The binder covered a patch of strands, helical residues and surrounding loops on a LysM peptidoglycan-binding domain-containing protein from Microbacterium. This surface mixed aromatic side chains with acidic groups and exposed backbone. The binder, a 64-residue miniprotein, met it mainly through helices 1 and 3.

Target sequence: MTPRPNGTYIPGGGFGDCAESAYIHMGSQDGQAPTASLSGKLVDTGVREFAAGTPTLTEDGLIATYTVAPGDTPAAIGDRFCIWNGMSLTTLNGIPGSTAIQPGQVLVLDPAAVPGFVFDYPYDD

Starting binder: GLSMNEQKKISDAVFLQVDNAKTFEEKVRILEEAVKKYPEIEALQDELDDMRVLADYYYKKHGQ

Predicted complex (target, then binder):
């Protein structure tokens, strides 16, 4: 493994060590309340600046949630876990504002891995 | 075309603008303009489709 001249580890992946990306999707069927889902697979590429928190796995080993560390940002968390639209982690978790996460807060990363997950879009007027 | 890293940077900047917009109308407008400028960035169209669904649902909910 050879570091790049600009210090990134993964060329072309767009997320450091990511070979593929996951996406946070939000949508609905006609007349039904919106839901949120994750397409693709989460990969933890490791602790990095602004993404130093701790993931929690299901009993089956699936990445489910993430506990926010001081200084973390949703975008960097997304990069660590290979989520293309990591800024949407706040919306996924009902948090208004892309920078409003707090240390110790538990974010759902994969709705399918969290029983009882409920999507509550935070920007409804 | 754009490299994956360039696409990621562009989409991140667009998504930040959308996040800062206060209305669904403005969020959709930002995404429509971004898709016109960068039609090759599939994530922008995906977000536009999602935002249109959200906007329609909440408009109908509050239009009663």
């Amino acid at each position: 493994m050879t570091p790049r001249p600009n210090g990134t580890y993964i060329p072309g992946g767009g997320f450091g060590d990511c070979a593929e990306s996951a996406y946070i999707h939000m949508g609905s069927q006609d007349g039904q309340a919106p839901t949120a889902s994750l397409s693709g697979k989460l990969v933890d590429t490791g602790v990095r600046e602004f993404a130093a928190g701790t993931p929690t796995l299901t009993e089956d080993g699936l990445i489910a949630t993430y506990t926010v560390a001081p200084g973390d940002t949703p975008a960097a968390i997304g990069d660590r876990f290979c989520i293309w639209n990591g800024m949407s982690l706040t919306t996924l978790n009902g948090i208004p504002g892309s920078t409003a996460i707090q240390p110790g807060q538990v974010l759902v990363l994969d709705p399918a891995a969290v029983p009882g997950f409920v999507f509550d879009y935070p920007y409804d007027d | 075309g754009l490299s994956m890293n360039e696409q990621k940077k562009i989409s991140d900047a667009v998504f930040l603008q959308v996040d800062n917009a206060k209305t669904f109308e403005e969020k959709v407008r930002i995404l429509e303009e971004a898709v016109k400028k960068y039609p090759e960035i599939e994530a922008l169209q995906d977000e536009l489709d999602d935002m249109r669904v959200l906007a329609d649902y909440y408009y109908k909910k509050h239009g009663q």

Every structure was modelled, and every verdict on binding was predicted from a computed interface score, not measured. Each step made one or more replacements in the parent, the best design up to that point, and they were carried forward only if the result scored above it.

## Step 1: D19A/V53T

D19A/V53T scored far above the starting design and became the parent. On helix 1, D19 had hydrogen-bonded to target Y123, whereas the small alanine rested against target G97. On helix 3, V53 had touched target G27 and S28; threonine, similar in size but polar, added a hydrogen bond to the S28 backbone. Either replacement could have supplied the gain.

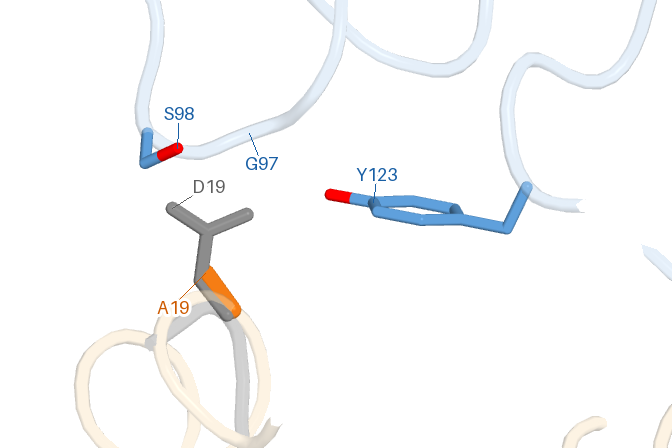
D19A near target G97, S98 and Y123, with the old side chain gray, the new one orange and target residues blue. Here and below, any dashes link polar atoms that lie close in one sampled model; the discussion ignores those that don't recur across predictions.

## Step 2: K27L

K27L, on helix 2, scored below the parent. Neither lysine nor leucine made lasting contact with the target, so the contacts did not explain the drop.

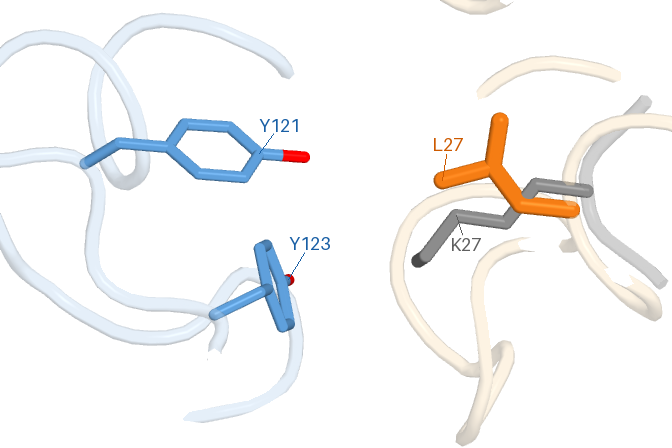
K27L with target Y121 and Y123.

## Step 3: L16A

With L16A, the design scored above the parent and took its place. This helix 1 leucine had leaned on target M87, which alanine only grazed. Less bulk may have let the helix settle more comfortably, though no new contact accounted for the gain.

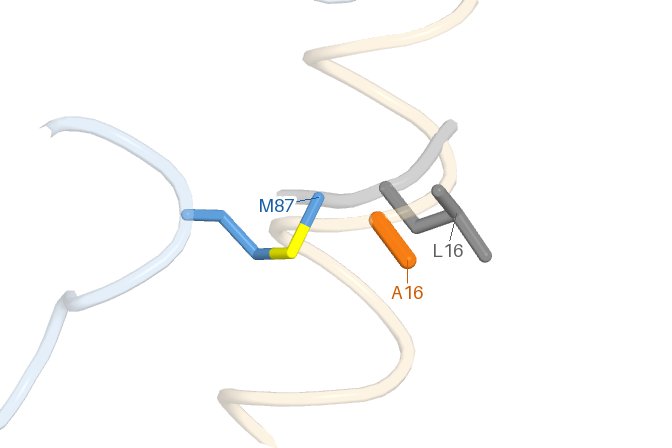
L16A beside target M87.

## Step 4: S11K/F15W/F24T

S11K/F15W/F24T scored below the parent. On helix 1, lysine moved the hydrogen bond at position 11 to the backbone of target W84, and tryptophan left target N85 to bond with S88. On helix 2, F24 had lain against target Y121 and Y123, while threonine hydrogen-bonded to Y121 and D124. The new polar contacts may not have repaid the lost aromatic packing.

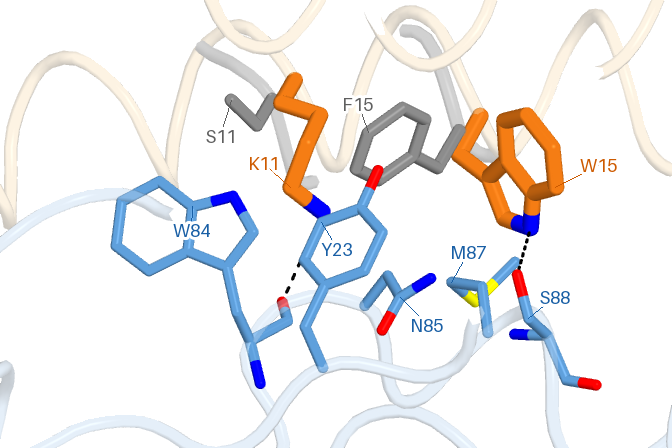
F15W and S11K with target W84, N85, M87 and S88.

## Step 5: D46N/T53V/Y57W

The helix 3 combination D46N/T53V/Y57W came in below the parent. Neutral asparagine gave up the salt bridge from D46 to target R4 and lay against target Y23 and H25. Valine lost the bond to the target S28 backbone, and tryptophan left target S28, G31 and Q32 for Y121 and D124. The cost could not be assigned to one replacement.

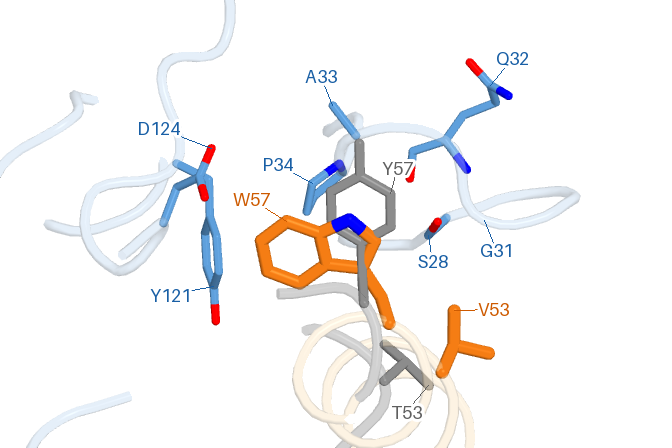
Y57W and T53V with target S28, Q32, P34 and Y121.

## Step 6: D46Y

D46Y scored about level with the parent and was not kept. Tyrosine exchanged the salt bridge to target R4 for packing against target Y9, while binder E47 and D50 gained hydrogen bonds. Gains and losses appeared to cancel.

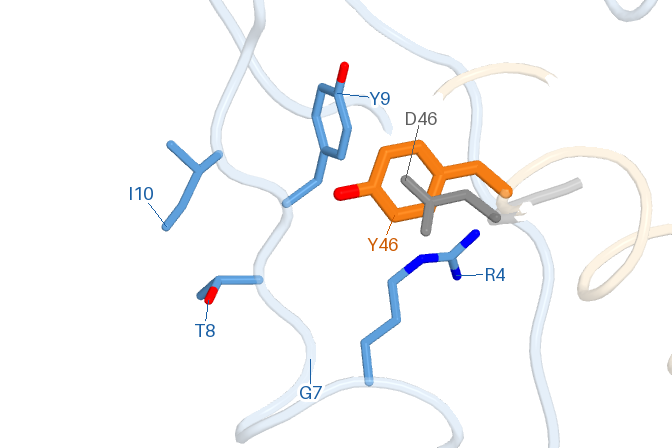
D46Y with target R4, T8 and Y9.

## Step 7: S11G/L54W/Y58F

S11G/L54W/Y58F fell far below the parent. Glycine, which tends to destabilize helices, removed the hydrogen bond to target W84. On helix 3, the larger W54 reached target T91 and F119, and F58 left target P34, Y121 and Y123 for D124 and D125, acidic neighbours less suited to a nonpolar ring. Any of these changes could have contributed.

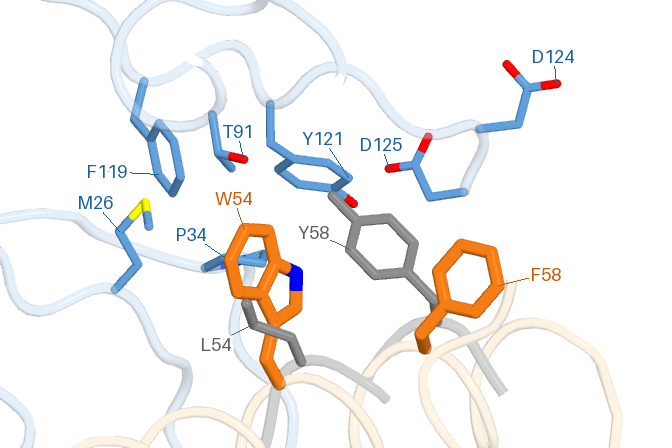
L54W and Y58F with target M26, F119, Y121, D124 and D125.

## Step 8: D50H

D50H scored far below the parent. In the middle of helix 3, aspartate had touched target M26; histidine also reached target H25 and bonded to the G7 backbone. However, binder L54 lost target M26, and binder A19 lost a backbone bond to target S98. The ring may have disturbed the fit around it.

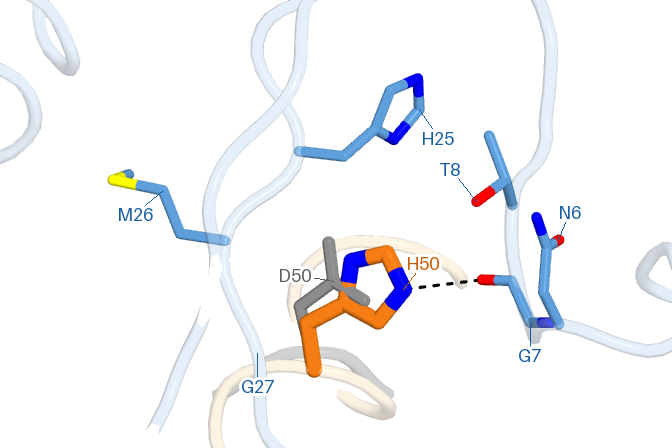
D50H with target G7, H25 and M26.

## Step 9: Y57K

Y57K put the design far below the parent. Tyrosine had spread across the target loop at S28, G31, Q32, A33 and P34. Lysine retained only P34 packing and made a bond to the Q32 backbone, suggesting that a thin, flexible chain could not stand in for a broad ring.

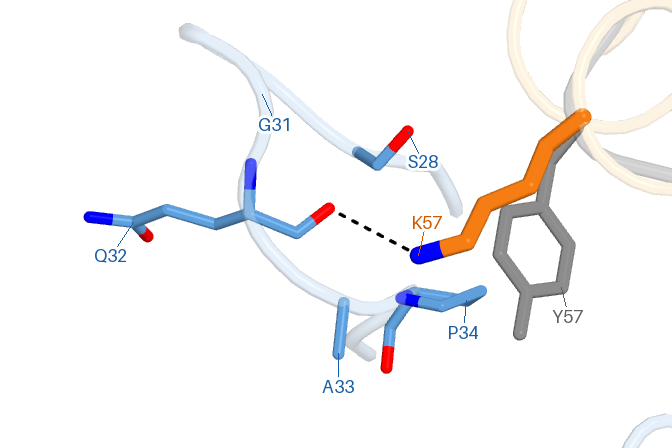
Y57K with target S28, G31, Q32, A33 and P34.

## Step 10: M4L/D46L

M4L/D46L roughly matched the parent, which stayed in place. Early in helix 1, position 4 moved from target W84 to G13. L46 traded the salt bridge with target R4 for the rings of target Y9, Y23 and H25, again suggesting that packing could substitute for that charge pair.

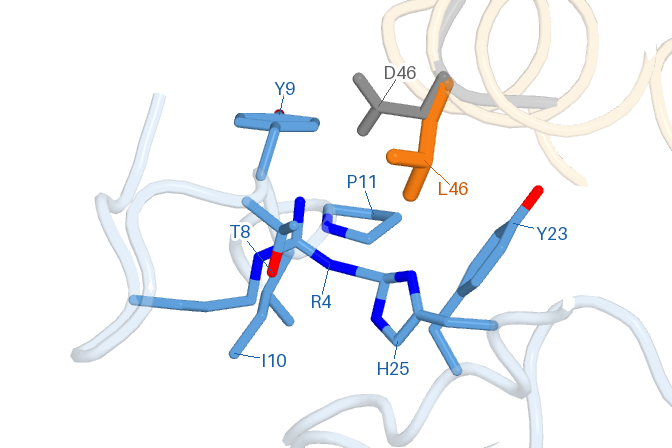
D46L with target R4, Y9, Y23 and H25.

## Step 11: N5L/E42D/E47Y

N5L/E42D/E47Y scored far below the parent. N5 on helix 1 had bonded to the target G16 backbone, and E47 on helix 3 to target Y23; neither successor held a contact. The shorter D42, also on helix 3, lost a salt bridge to target R4 and touched Y9 instead. Each replacement removed a polar link, and their costs could not be separated.

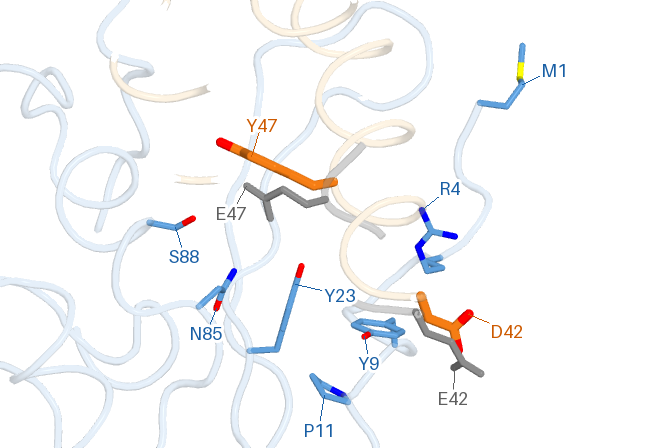
E42D and E47Y with target R4, Y9 and Y23.

## Step 12: M4K

M4K scored about even with the parent and was set aside. Lysine swapped methionine's packing against target W84 for a hydrogen bond to the target G12 backbone. The position seemed to tolerate either chemistry.

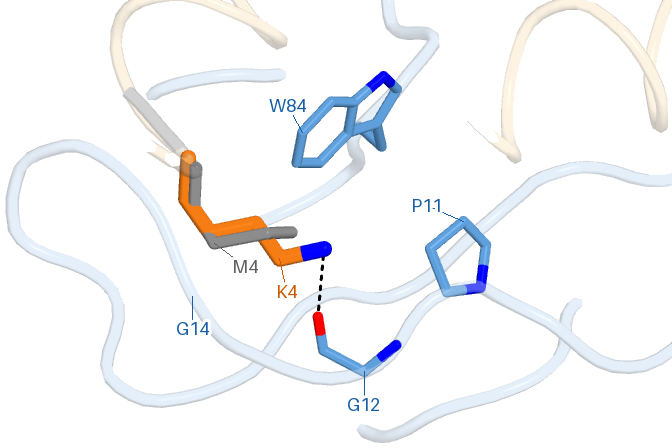
M4K with target G12 and W84.

## Step 13: K8R/A19M

The helix 1 pair K8R/A19M scored below the parent. Arginine preserved lysine's salt bridge to target D79 and its packing against target F15 and W84. Methionine reached target M87 but lost the backbone bond to target S98, and the binder shifted. Extra bulk at either position may have been responsible.

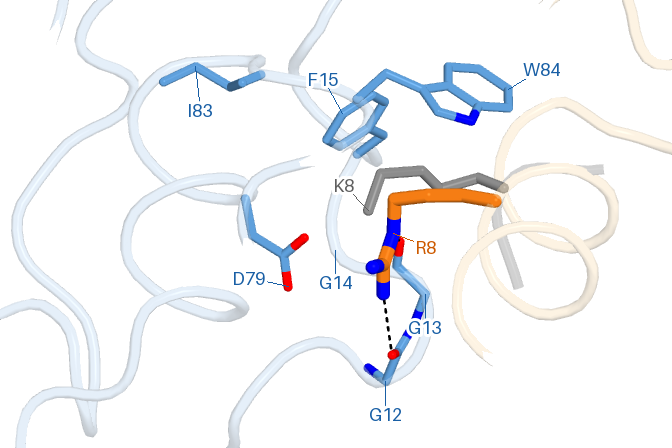
K8R with target F15, D79 and W84.

## Step 14: K8I

K8I landed far below the parent. The salt bridge to target D79 vanished and the binder moved, leaving isoleucine against target M26 and Y121, away from F15 and W84. Lysine had probably anchored helix 1 by laying its hydrocarbon stem against the rings and offering its charged tip to the acid.

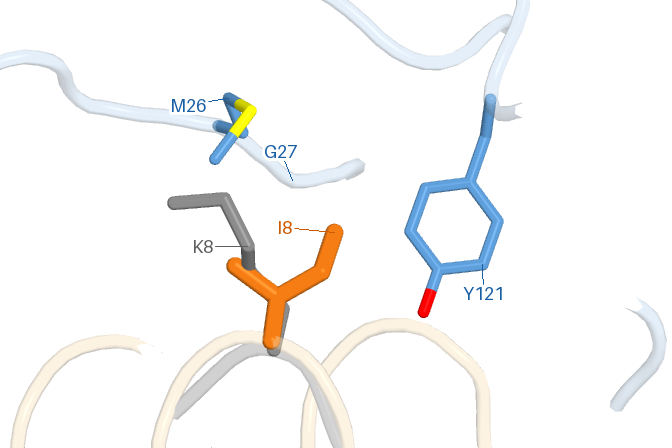
K8I with target M26, G27 and Y121, the old binder laid onto the new pose.

## Step 15: D46Y/D50N/T53V

D46Y/D50N/T53V scored above the parent and was carried forward. The binder shifted, and Y46 lay against target Y23 and H25 in place of R4 and T8. Where D50 had simply touched target M26, N50 hydrogen-bonded to the backbones of target I24 and M26. V53 gave up the bond to target S28 and packed against M26, G27 and P34.

An amide can both donate and accept hydrogen bonds, which plausibly suited the exposed strand. D46Y alone had made little difference, but D50N was never isolated, so the gain belonged to the combination.

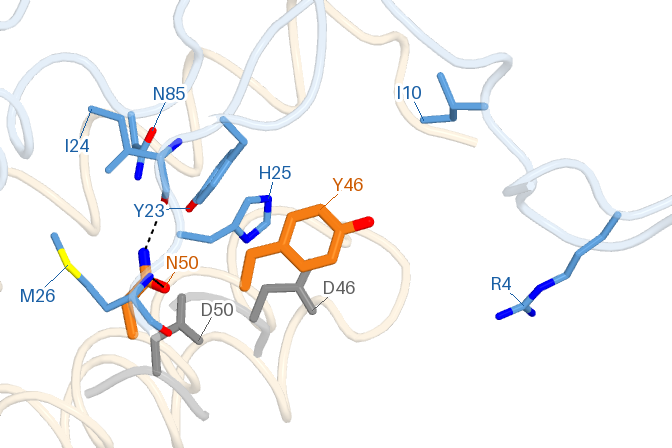
D46Y and D50N with target Y23, I24, H25 and M26.

## Step 16: E42D/E47P/K61M

E42D/E47P/K61M, all on helix 3, scored far below the new parent. E47 had hydrogen-bonded to target Y23, N85 and S88; proline kept none of these and may also have strained the helix. M61 exchanged a salt bridge with target D124 for contact with Y121, and D42 left target T2, only brushing Y9.

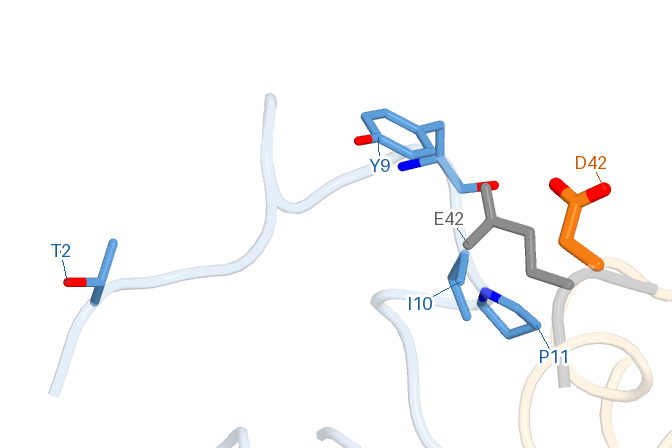
E42D with target T2 and Y9.

## Step 17: Y57W

Y57W scored on a par with the parent, so tyrosine stayed. Tryptophan kept target A33, P34 and Y121 and added Q32, while binder K60 lost its bond to the target G31 backbone. In this background, either ring appeared able to cover the loop.

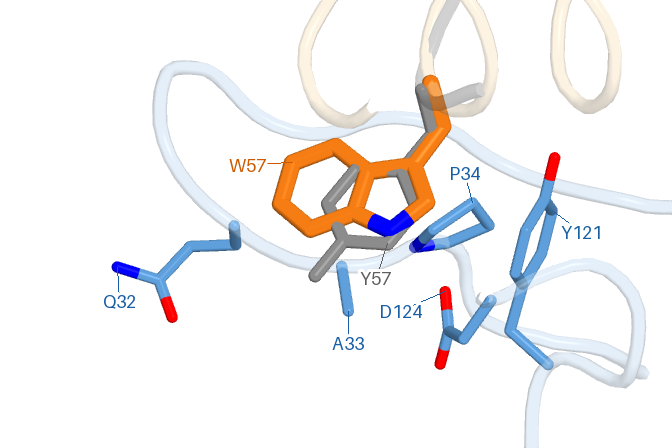
Y57W with target Q32, A33, P34 and Y121.

## Step 18: K8Q

With K8Q, the design scored far below the parent. Glutamine hydrogen-bonded to target D79 and the target F15 backbone, but the salt bridge and the packing against target W84 were gone, and the binder shifted. Neutral hydrogen bonds apparently could not replace them.

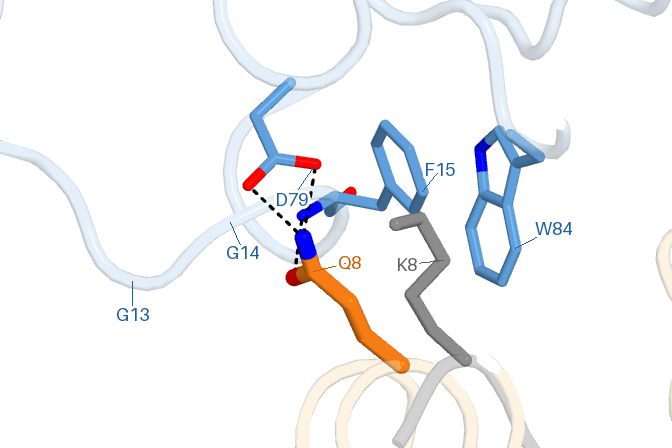
K8Q with target F15, D79 and W84.

## Step 19: K8M/L54I/H62K

K8M/L54I/H62K dropped far below the parent. Methionine kept target F15 but lost D79 and W84, and the binder moved. On helix 3, I54 lost target T91 and F119 while gaining Y123, and K62 bonded to the backbone of target D125 instead of D124. Loss of the K8 charge was a likely contributor, given the single replacements there.

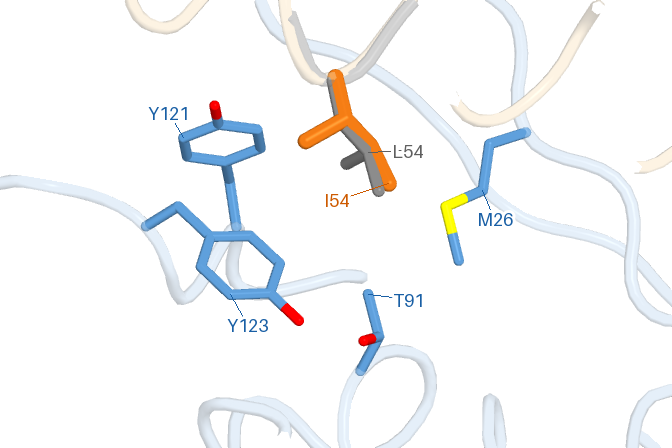
L54I with target M26, T91, Y121 and Y123, the old binder laid onto the new pose.

## The resulting design

The best design came from step 15 and scored far above the start, with a confidently predicted interface. It carried L16A/D19A/D46Y/D50N, position 53 having returned to valine.

Final binder: GLSMNEQKKISDAVFAQVANAKTFEEKVRILEEAVKKYPEIEALQYELDNMRVLADYYYKKHGQ

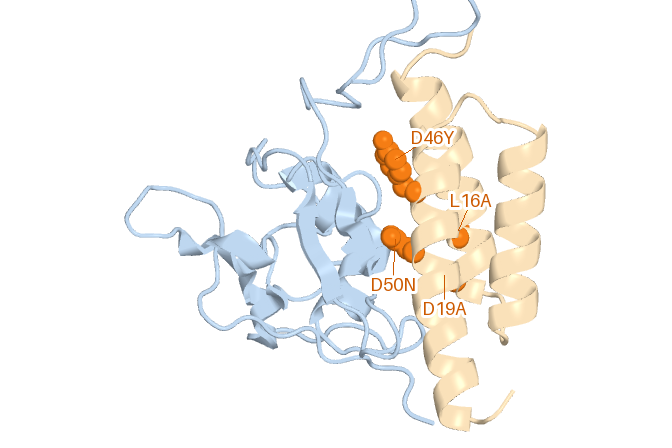
The final complex, with the target pale blue, the binder pale orange and side chains that differ from the start as orange spheres.

## What the predictions favored

On helix 1, the predictions favored lysine at position 8, paired with target D79 and lying against target F15 and W84. Small side chains suited position 16 and probably 19, although alanine at 19 arrived with another replacement. Position 4 was permissive.

On helix 3, they favored an aromatic ring at 57 over target A33 and P34, and Y46, N50 and V53 together along the target strand from Y23 to G27, with the amide bonding to its backbone. The best model also held E47 among target Y23, N85 and S88, and L54 against target M26, T91, F119 and Y121. Support for those two was less direct, because they were replaced only in groups.

The clearest things to avoid for predicted binding were a neutral residue at binder position 8, histidine at 50 and lysine at 57. Leucine at 27 carried a smaller, unexplained cost.